The target is adenine phosphoribosyltransferase from Phocaeicola vulgatus.

Target sequence: MSKETLKANLREIPDFPIPGILFYDVTTLFKNPECLQEILDTLYEMYKDKGITKVVGIESRGFIMGGALAARLGAGFVMARKPGKLPAEVVEETYAKEYGTDTIQIHKDAIDENDVVLLHDDLLATGGTMAATHRLVQRCGAKKIFINFIIELGGLNGRKAFPEDITVDTLLTL

Starting nanobody, numbered sequentially along the chain: QVQLVETGGGLVQPGGSLRLSCTASGFTVNEHYMNWVRQAPGKGLEWLSRINKGTNITKYADSVKGRFTISRDNAKNTLYLQMNSLQPDDTAVYFCARALVIVDGYSAGEPSWGQGTQVTVSS

In silico complex, binder last:
């Protein structure tokens, strides 16, 4: 999939919310059936031979391609959610942000030492949520962990949130 | 590296005209939404005009509509602001800028603008 094709499917909203801003709406990547299939095909080709057993998608937009990719790979899908969303027993990781803290949770029984895990979200901004999810999945004993985003905001240096030995893949840098 | 250089400012009498230029390097002006903004002494930034990427679709702030015209010369990679019927309250430093891109509430990098050019309208 070309970067030009991905960029062409982003809805551009000039002067929103105020004049001089160009707002990119990333959800239009999913409503276009050709774009959705091309993203899925691209992600499948990247991970089909990596032995992925679980895909962890981050709430909520990470569920969209994460679930589809898990199904295509023959892997299980795991939701990473904010507190108060998952029933039953959870494990969690709390992390600092500019103002305060946030917490991410997965089910206690979701990941174990036999799992090869792909962590997925649509956007890499600062990387904090995904870095916390990575640490959480490591504590669960995952055999191997891969990290993927569709879009990366290059100017935010979100890759610094991850250890250098972790593979972080993105399809488009803005 | 991305660079924007504004020129064409100066001293002009009320009612006069001036054309500002903004020459870009490190990127193609026609591939971006481009803006003119100004900052009067002791005031915040005021957005003036936008030209859409790839087209001649434009928009203007009410304060300059009918007096100012934004345009682009793709061969010179240059943005222009034609300013007519200038008045003393148009006195400001004028900047050209690429639109600040927001994705999911985050800016996609730092805004790109030049050092500005001074326009002074006085008798």
């Amino acid at each position: 999939m070309s970067k030009e094709t991905l960029k062409a499917n982003l809805r551009e909203i000039p002067d929103f919310p105020i004049p001089g801003i160009l707002f990119y709406d990333v959800t239009t990547l999913f409503k276009n059936p050709e774009c959705l299939q091309e993203i899925l095909d691209t992600l499948y080709e990247m991970y089909k031979d990596k032995g992925i057993t679980k895909v962890v998608g981050i709430e909520s937009r990470g569920f969209i391609m994460g679930g589809a990719l898990a199904a295509r790979l023959g892997a299980g899908f795991v939701m990473a959610r904010k507190p108060g969303k998952l029933p039953a027993e959870v494990v969690e990781e709390t992390y600092a942000k500019e103002y305060g803290t946030d917490t991410i949770q997965i089910h206690k029984d979701a990941i174990d030492e036999n799992d090869v895990v792909l962590l997925h979200d649509d956007l890499l901004a600062t990387g904090g949520t995904m870095a916390a999810t990575h640490r959480l999945v490591q504590r669960c004993g995952a055999k191997k962990i891969f990290i993927n985003f569709i879009i990366e905001l290059g100017g935010l240096n979100g890759r610094k949130a991850f250890p250098e030995d972790i593979t972080v893949d993105t399809l488009l840098t803005l | 590296q991305v660079q924007l250089v504004e020129t064409g400012g100066g001293l002009v009498q009320p009612g006069g005209s001036l054309r500002l230029s903004c020459t870009a390097s490190g990127f193609t002006v026609n591939e971006h939404y481009m803006n003119w903004v100004r900052q009067a002494p002791g005031k915040g930034l005021e957005w003036l005009s936008r030209i859409n990427k790839g087209t001649n679709i434009t928009k203007y702030a009410d304060s300059v509509k009918g007096r100012f015209t934004i345009s682009r010369d793709n061969a010179k990679n240059t943005l222009y602001l034609q300013m007519n019927s200038l008045q003393p309250d148009d006195t400001a430093v004028y900047f050209c800028a690429r639109a600040l891109v927001i994705v999911d509430g985050y800016s996609a990098g730092e805004p790109s603008w030049g050092q500005g050019t001074q326009v002074t309208v006085s008798s």

Every structure and binding outcome described here is a computational prediction, not a measurement.

## Variant 1: position 107

With the starting nanobody as the template, what follows from changing serine 107 to phenylalanine in its CDR3 loop?

Result: Predicted affinity falls. Ser107 only grazes the target's Leu156, and the variant cannot be placed reliably on the target. A rigid aromatic ring may be hard to accommodate here. The template keeps serine.

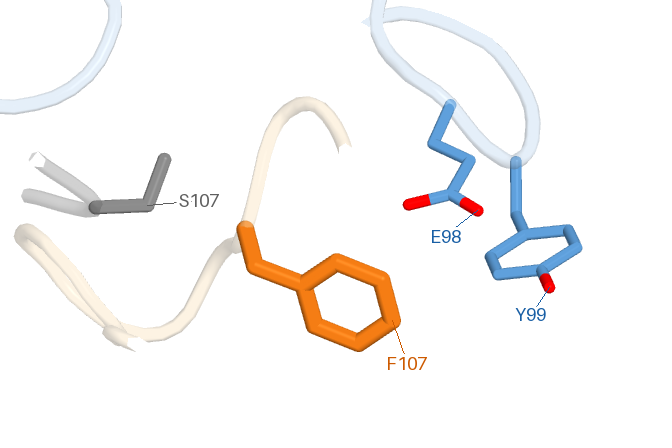
Serine 107 to phenylalanine, with the old binder overlaid on the new pose, the old side chain gray, the new one orange, and target Glu98 and Tyr99 blue. Only one of the repeated predictions is pictured each time, with dashes for its possible hydrogen bonds; the text follows the consensus of the predictions, so the two can differ.

## Variant 2: position 106

How does the nanobody respond to changing tyrosine 106 to leucine, also in CDR3?

Result: The change is predicted to be neutral and is not kept. Tyr106 rests against the target's Ala125, Leu153 and Leu156. Leucine could plausibly cover the same nonpolar patch, though the variant's pose is too uncertain to confirm this.

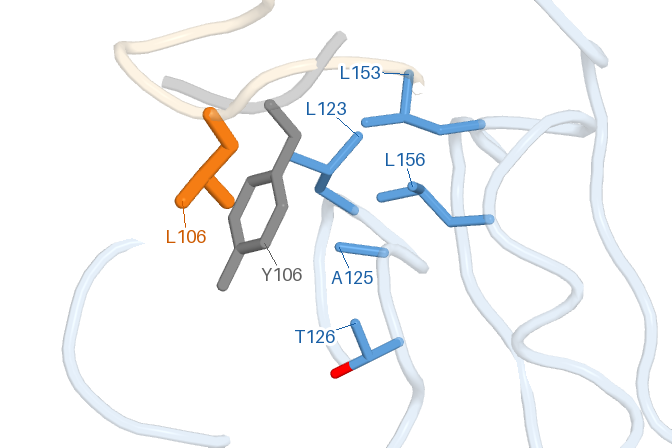
Tyrosine 106 to leucine, with target Ala125, Leu153 and Leu156.

## Variant 3: position 102

What is the effect of changing isoleucine 102 to tryptophan in CDR3?

Result: Tryptophan is predicted to be deleterious, so isoleucine stays. Ile102 packs against target Ile21 and Phe23, while its backbone hydrogen-bonds to the backbone of Leu22 and Tyr24. No dependable pose emerges for the variant, but the large indole may crowd these closely paired chains.

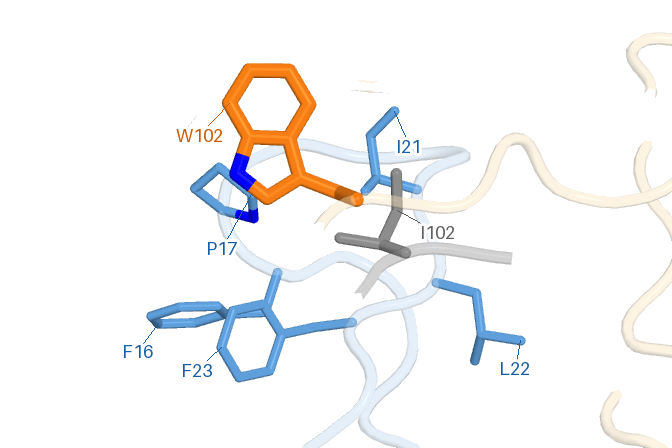
Isoleucine 102 to tryptophan, with target Pro17, Ile21 and Phe23.

## Variant 4: position 103

Does changing valine 103 to glutamine in CDR3 make a difference?

Result: Predicted affinity holds roughly steady, and the template is unchanged. Val103 sits among the target's Tyr24, Leu123 and Leu153. Glutamine's contacts are unresolved, but the outcome suggests that this largely hydrophobic site can tolerate a flexible, uncharged polar side chain.

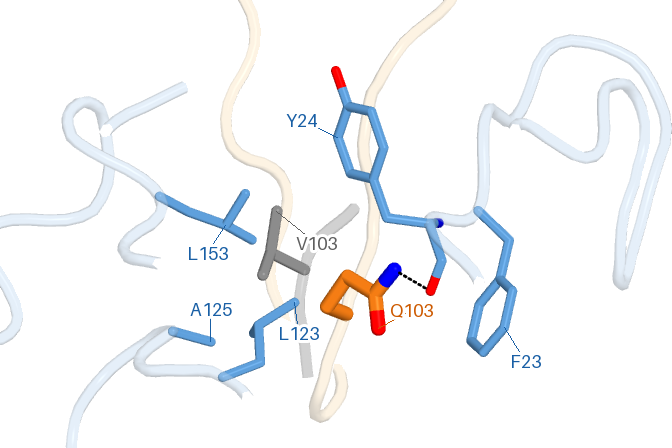
Valine 103 to glutamine, the old binder overlaid on the new pose, with target Tyr24, Leu123 and Leu153.

## Variant 5: position 106

What happens on changing tyrosine 106 to arginine?

Result: Predicted affinity falls, and the variant is set aside. The target residues beneath Tyr106, namely Ala125, Leu153 and Leu156, have no side chains that could balance a positive charge. That mismatch is a likely cause, although arginine's placement remains uncertain.

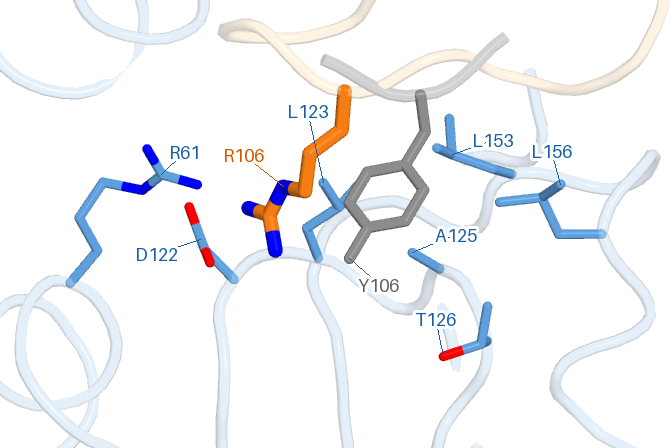
Tyrosine 106 to arginine, with target Ala125, Thr126, Leu153 and Leu156.

## Variant 6: position 103

How does a change of valine 103 to glutamate fare?

Result: It is predicted to be deleterious, and valine remains. No reliable pose shows what replaces the packing against target Tyr24, Leu123 and Leu153. Since the similarly sized glutamine is tolerated, the cost probably comes from bringing a negative charge into nonpolar surroundings.

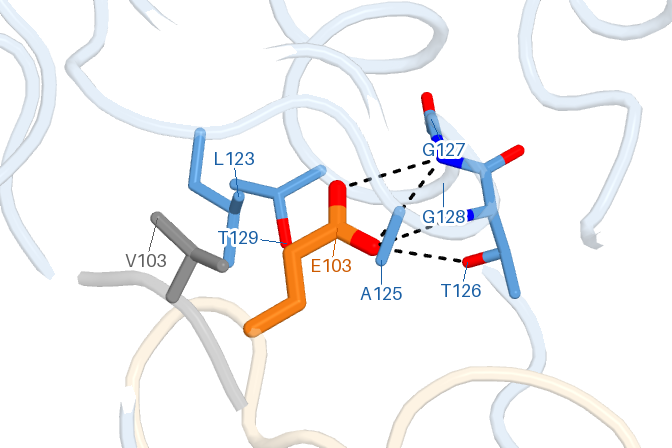
Valine 103 to glutamate, the old binder overlaid on the new pose, with target Leu123, Ala125 and Thr126.

## Variant 7: position 53

In CDR2, what comes of changing lysine 53 to tyrosine?

Result: Predicted affinity falls, so the template retains lysine. Lys53 forms a salt bridge with the target's Glu12, which an uncharged tyrosine cannot reproduce. Losing that pair is a reasonable explanation, though the new contacts cannot be established.

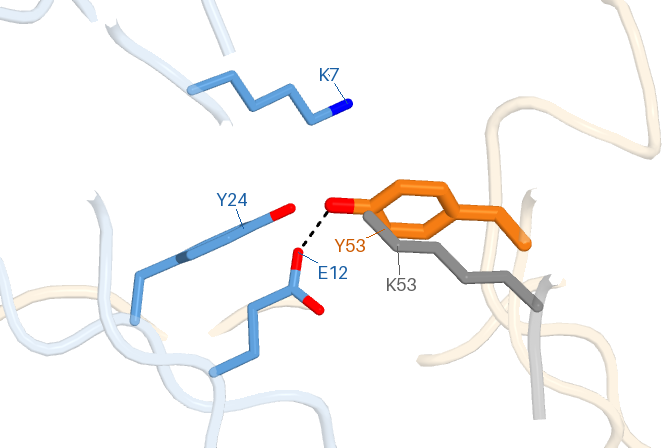
Lysine 53 to tyrosine, with target Lys7, Glu12 and Tyr24.

## Variant 8: positions 50 and 103

What if arginine 50 to histidine in CDR2 is combined with valine 103 to tryptophan?

Result: The pair is predicted to be deleterious, and neither change is kept. Arg50 lies against target Pro14 and Asp15 and makes a salt bridge with the latter. Histidine, shorter and mostly uncharged, may lose that bridge, while tryptophan may overfill valine's site at target Tyr24, Leu123 and Leu153. The pose is uncertain, and the two effects cannot be separated.

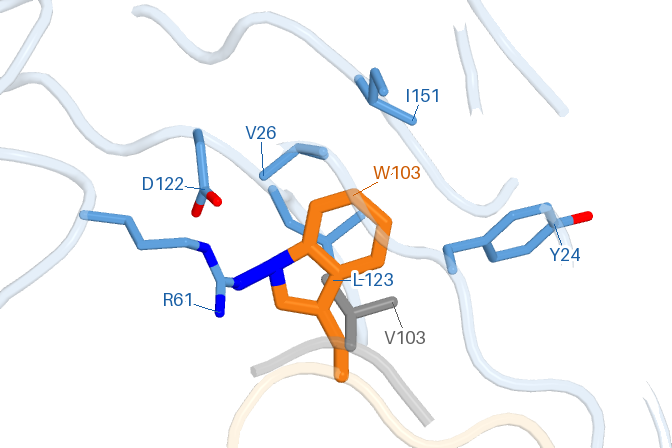
Valine 103 to tryptophan, the old binder overlaid on the new pose, with target Tyr24, Val26 and Leu123.

## Variant 9: positions 35 and 104

How do asparagine 35 to threonine in CDR1 and aspartate 104 to tyrosine in CDR3 act together?

Result: Predicted affinity falls, leaving the template as it is. Asn35 merely brushes target Gly20, whereas Asp104 forms a salt bridge with target Arg61 and contacts Leu123. Removing the acid is the more obvious suspect, but neither change is tested alone and the variant has no trustworthy pose.

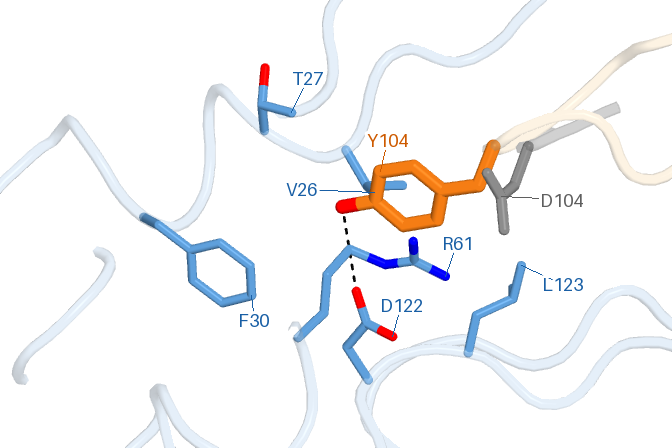
Aspartate 104 to tyrosine, with target Val26, Arg61 and Leu123.

## Variant 10: position 103

What does changing valine 103 to tyrosine do?

Result: This change is predicted to be deleterious and is dropped. Tyrosine's contacts are unclear, but the space that valine occupies between target Tyr24, Leu123 and Leu153 may be too tight for a rigid ring, even if flexible glutamine can adapt to it.

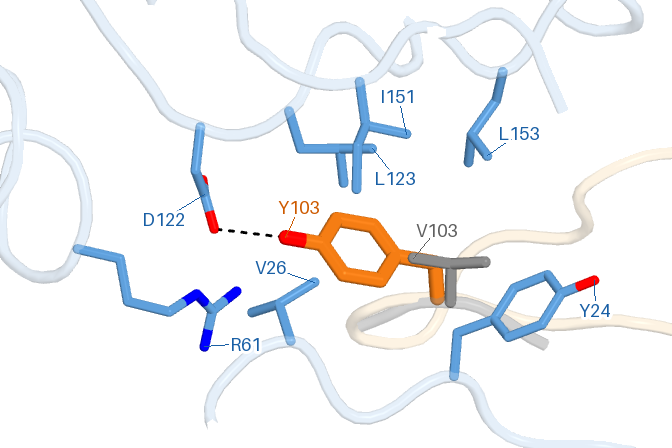
Valine 103 to tyrosine, with target Tyr24, Leu123 and Leu153.

## Variant 11: position 33

In CDR1, what is the consequence of changing tyrosine 33 to glutamate?

Result: Predicted affinity falls, and tyrosine stays. Tyr33 hydrogen-bonds to the target's Glu12 and lies against Pro14 and Leu22. The variant cannot be positioned with confidence, but glutamate presumably sacrifices the ring's packing and may also repel Glu12.

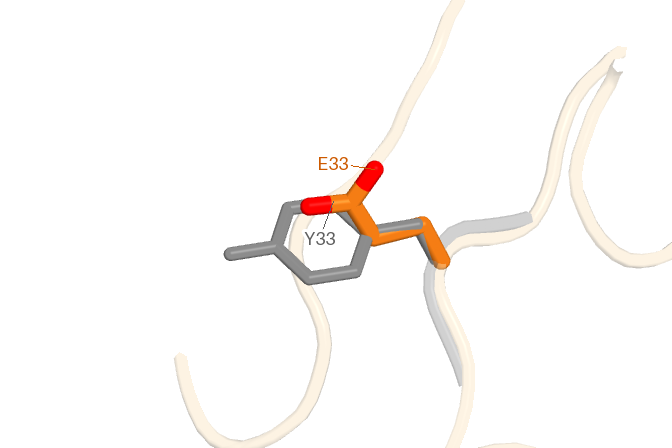
Tyrosine 33 to glutamate, the old binder overlaid on the new pose, with no target residue near enough to draw.

## Variant 12: position 33

And what of tyrosine 33 to histidine?

Result: Histidine is also predicted to be deleterious and is not adopted. Its pose is unresolved, but the smaller, more polar ring may cover target Pro14 and Leu22 less well or fail to reach Glu12. Charge repulsion alone therefore seems unlikely to explain this position's preferences.

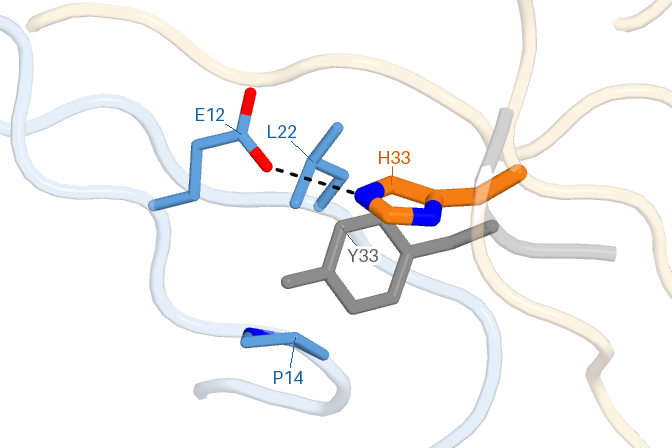
Tyrosine 33 to histidine, with target Glu12, Pro14 and Leu22.

## Variant 13: position 102

How does the nanobody fare on changing isoleucine 102 to methionine?

Result: Predicted affinity rises sharply, and this variant becomes the template. Met102 preserves the packing against target Ile21 and Phe23 and the backbone hydrogen bonds to Leu22 and Tyr24, and it also reaches Pro17. The binder's Val101 loses its contact with target Leu22. Methionine's long, unbranched side chain probably extends the hydrophobic contact without the bulk of tryptophan.

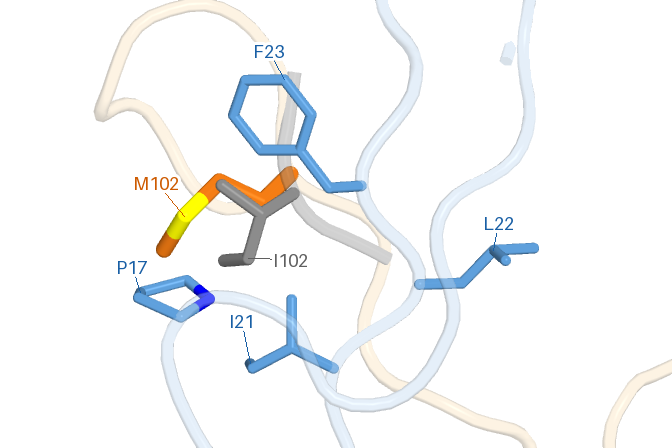
Isoleucine 102 to methionine, with target Pro17, Ile21, Leu22 and Phe23.

## Variant 14: positions 102 and 108

What results from pairing methionine 102 to valine with alanine 108 to tryptophan, both in CDR3?

Result: Predicted affinity falls, and both changes are discarded. Val102 holds the backbone bonds and the contacts with target Ile21 and Phe23 but loses Pro17. Where Ala108 only skims target Leu153 and Gly155, Trp108 presses against Gly155 and Leu174, and the binder's Val101 regains target Leu22. A decline despite these gains fits a role for Pro17, though tryptophan may carry its own cost.

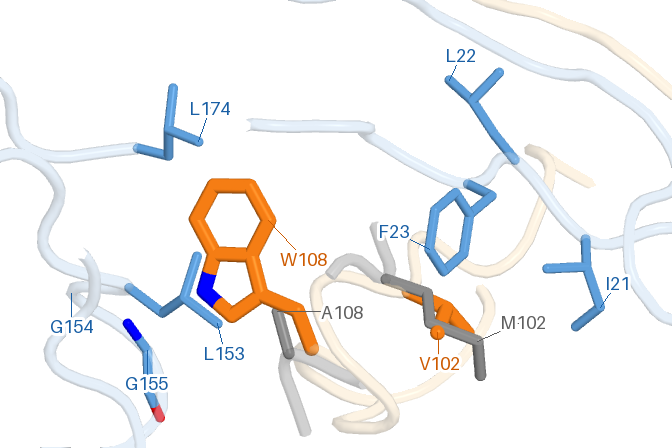
Methionine 102 to valine and alanine 108 to tryptophan, with target Ile21, Phe23, Gly155 and Leu174.

## Variant 15: position 107

What is the effect of changing serine 107 to leucine?

Result: Leucine is predicted to be slightly beneficial and joins Met102 in the template. It keeps serine's glancing contact with target Leu156 and adds another with Ile21. A little extra nonpolar contact, from a side chain more adaptable than the phenylalanine tried on the original template, may account for the small gain.

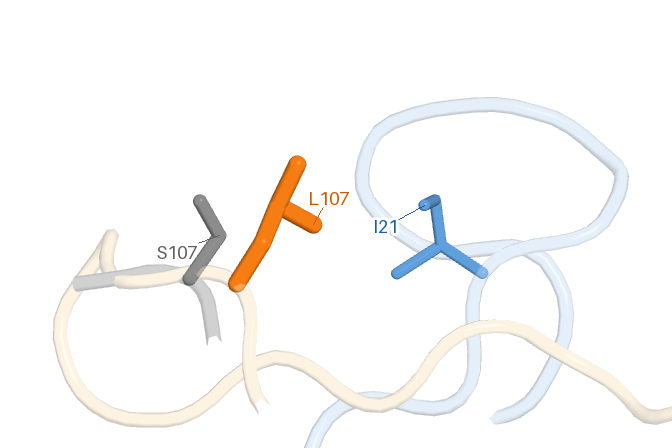
Serine 107 to leucine, with target Ile21.

## Variant 16: positions 100 and 108

Within CDR3, what happens when leucine 100 to arginine accompanies alanine 108 to valine?

Result: Predicted affinity rises slightly, and both changes enter the template. Arg100 maintains the backbone hydrogen bonds to target Gly20 and Leu22 but gives up leucine's packing against Ile21. Val108 rests on target Leu153, as Ala108 does by this stage. These contacts do not explain the gain, and neither change can be credited alone.

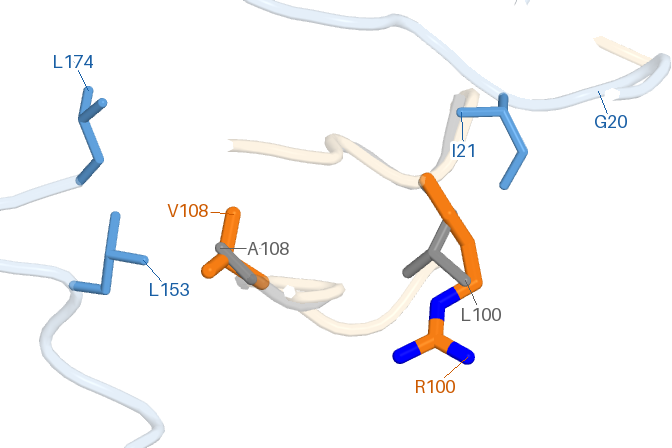
Leucine 100 to arginine and alanine 108 to valine, with target Gly20, Ile21, Leu153 and Leu174.

## Variant 17: position 106

On this template, how does tyrosine 106 to arginine turn out?

Result: Predicted affinity again falls, so tyrosine remains. Tyr106 now covers target Ala125, Thr126, Leu153 and Leu156, of which arginine retains only Ala125. The binder's Asp104 gains packing against target Arg61 but also sits near the like-charged Asp122. Lost hydrophobic coverage, perhaps with some repulsion, probably underlies the decline.

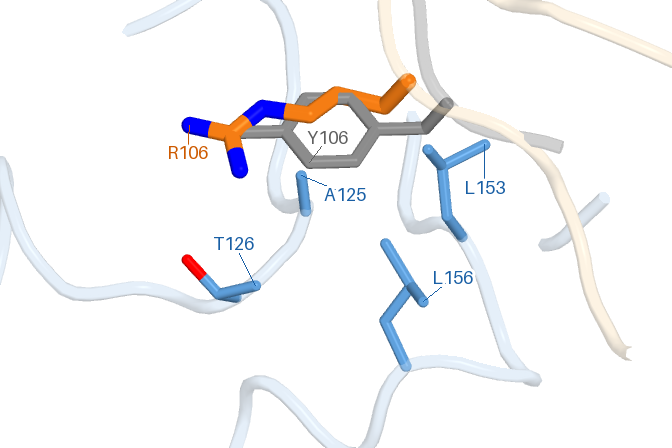
Tyrosine 106 to arginine, with target Ala125, Thr126, Leu153 and Leu156.

## Variant 18: position 106

What follows from changing tyrosine 106 to phenylalanine?

Result: The change is predicted to be neutral, and the template stands. Phe106 loses target Thr126 but still covers Ala125, Leu153 and Leu156, suggesting that the hydroxyl is dispensable. Elsewhere, the binder's framework Trp47 picks up target Gly20, and its Val108 trades target Leu153 for Leu174.

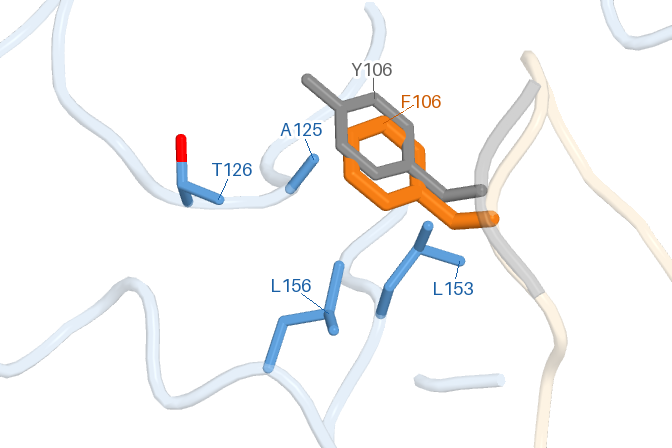
Tyrosine 106 to phenylalanine, with target Ala125, Thr126, Leu153 and Leu156.

## Variant 19: positions 56 and 106

What comes of combining asparagine 56 to aspartate in CDR2 with tyrosine 106 to histidine?

Result: Predicted affinity is essentially unchanged, and neither change is carried forward. Position 56 makes no persistent target contact with either residue. Like phenylalanine, His106 loses target Thr126 while keeping Ala125, Leu153 and Leu156, which seem to be the contacts that matter here.

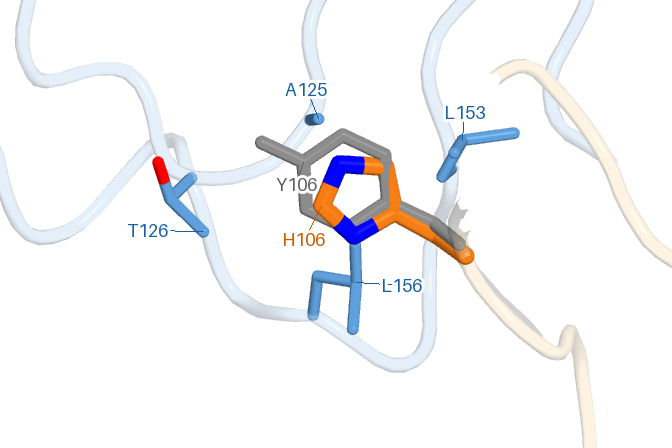
Tyrosine 106 to histidine, with target Ala125, Thr126, Leu153 and Leu156.

## What the predictions favor

The best design is variant 16, with predicted affinity far above that of the starting nanobody and an interface modelled with moderate confidence. It carries leucine 100 to arginine, isoleucine 102 to methionine, serine 107 to leucine and alanine 108 to valine.

Final sequence: QVQLVETGGGLVQPGGSLRLSCTASGFTVNEHYMNWVRQAPGKGLEWLSRINKGTNITKYADSVKGRFTISRDNAKNTLYLQMNSLQPDDTAVYFCARARVMVDGYLVGEPSWGQGTQVTVSS

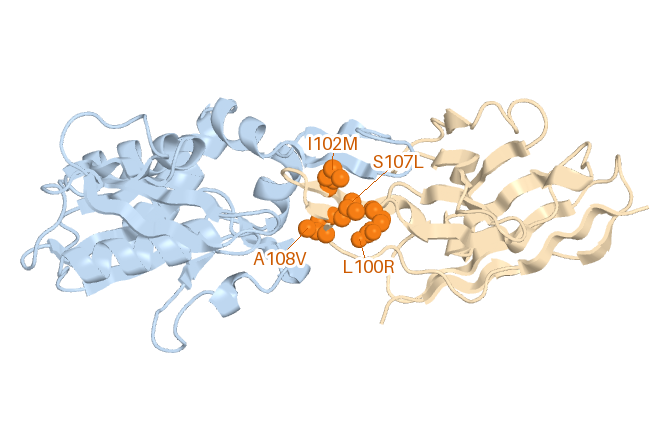
The final complex, with the target pale blue, the binder pale orange and side chains that differ from the start as orange spheres.

The predictions favor a CDR3 whose backbone at positions 100 and 102 pairs with target Gly20, Leu22 and Tyr24. The clearest gain comes from a long, flexible, nonpolar side chain at 102, where methionine spans target Pro17, Ile21 and Phe23. Position 103 suits a modestly sized, uncharged residue, and 106 an uncharged ring or leucine for the target patch of Ala125, Leu153 and Leu156. Leu107 and the combination of Arg100 with Val108 add smaller predicted benefits.

Around this core, the models favor keeping the binder's Tyr33 against target Pro14 and Leu22, along with the salt bridge from Lys53 to target Glu12. The bridges from Arg50 to target Asp15 and from Asp104 to target Arg61 also look worth preserving, though they are tested only in paired changes. The predictions argue against bulky aromatics at 102, 103 or 107, negative charge at 103, arginine at 106, and glutamate or histidine at 33.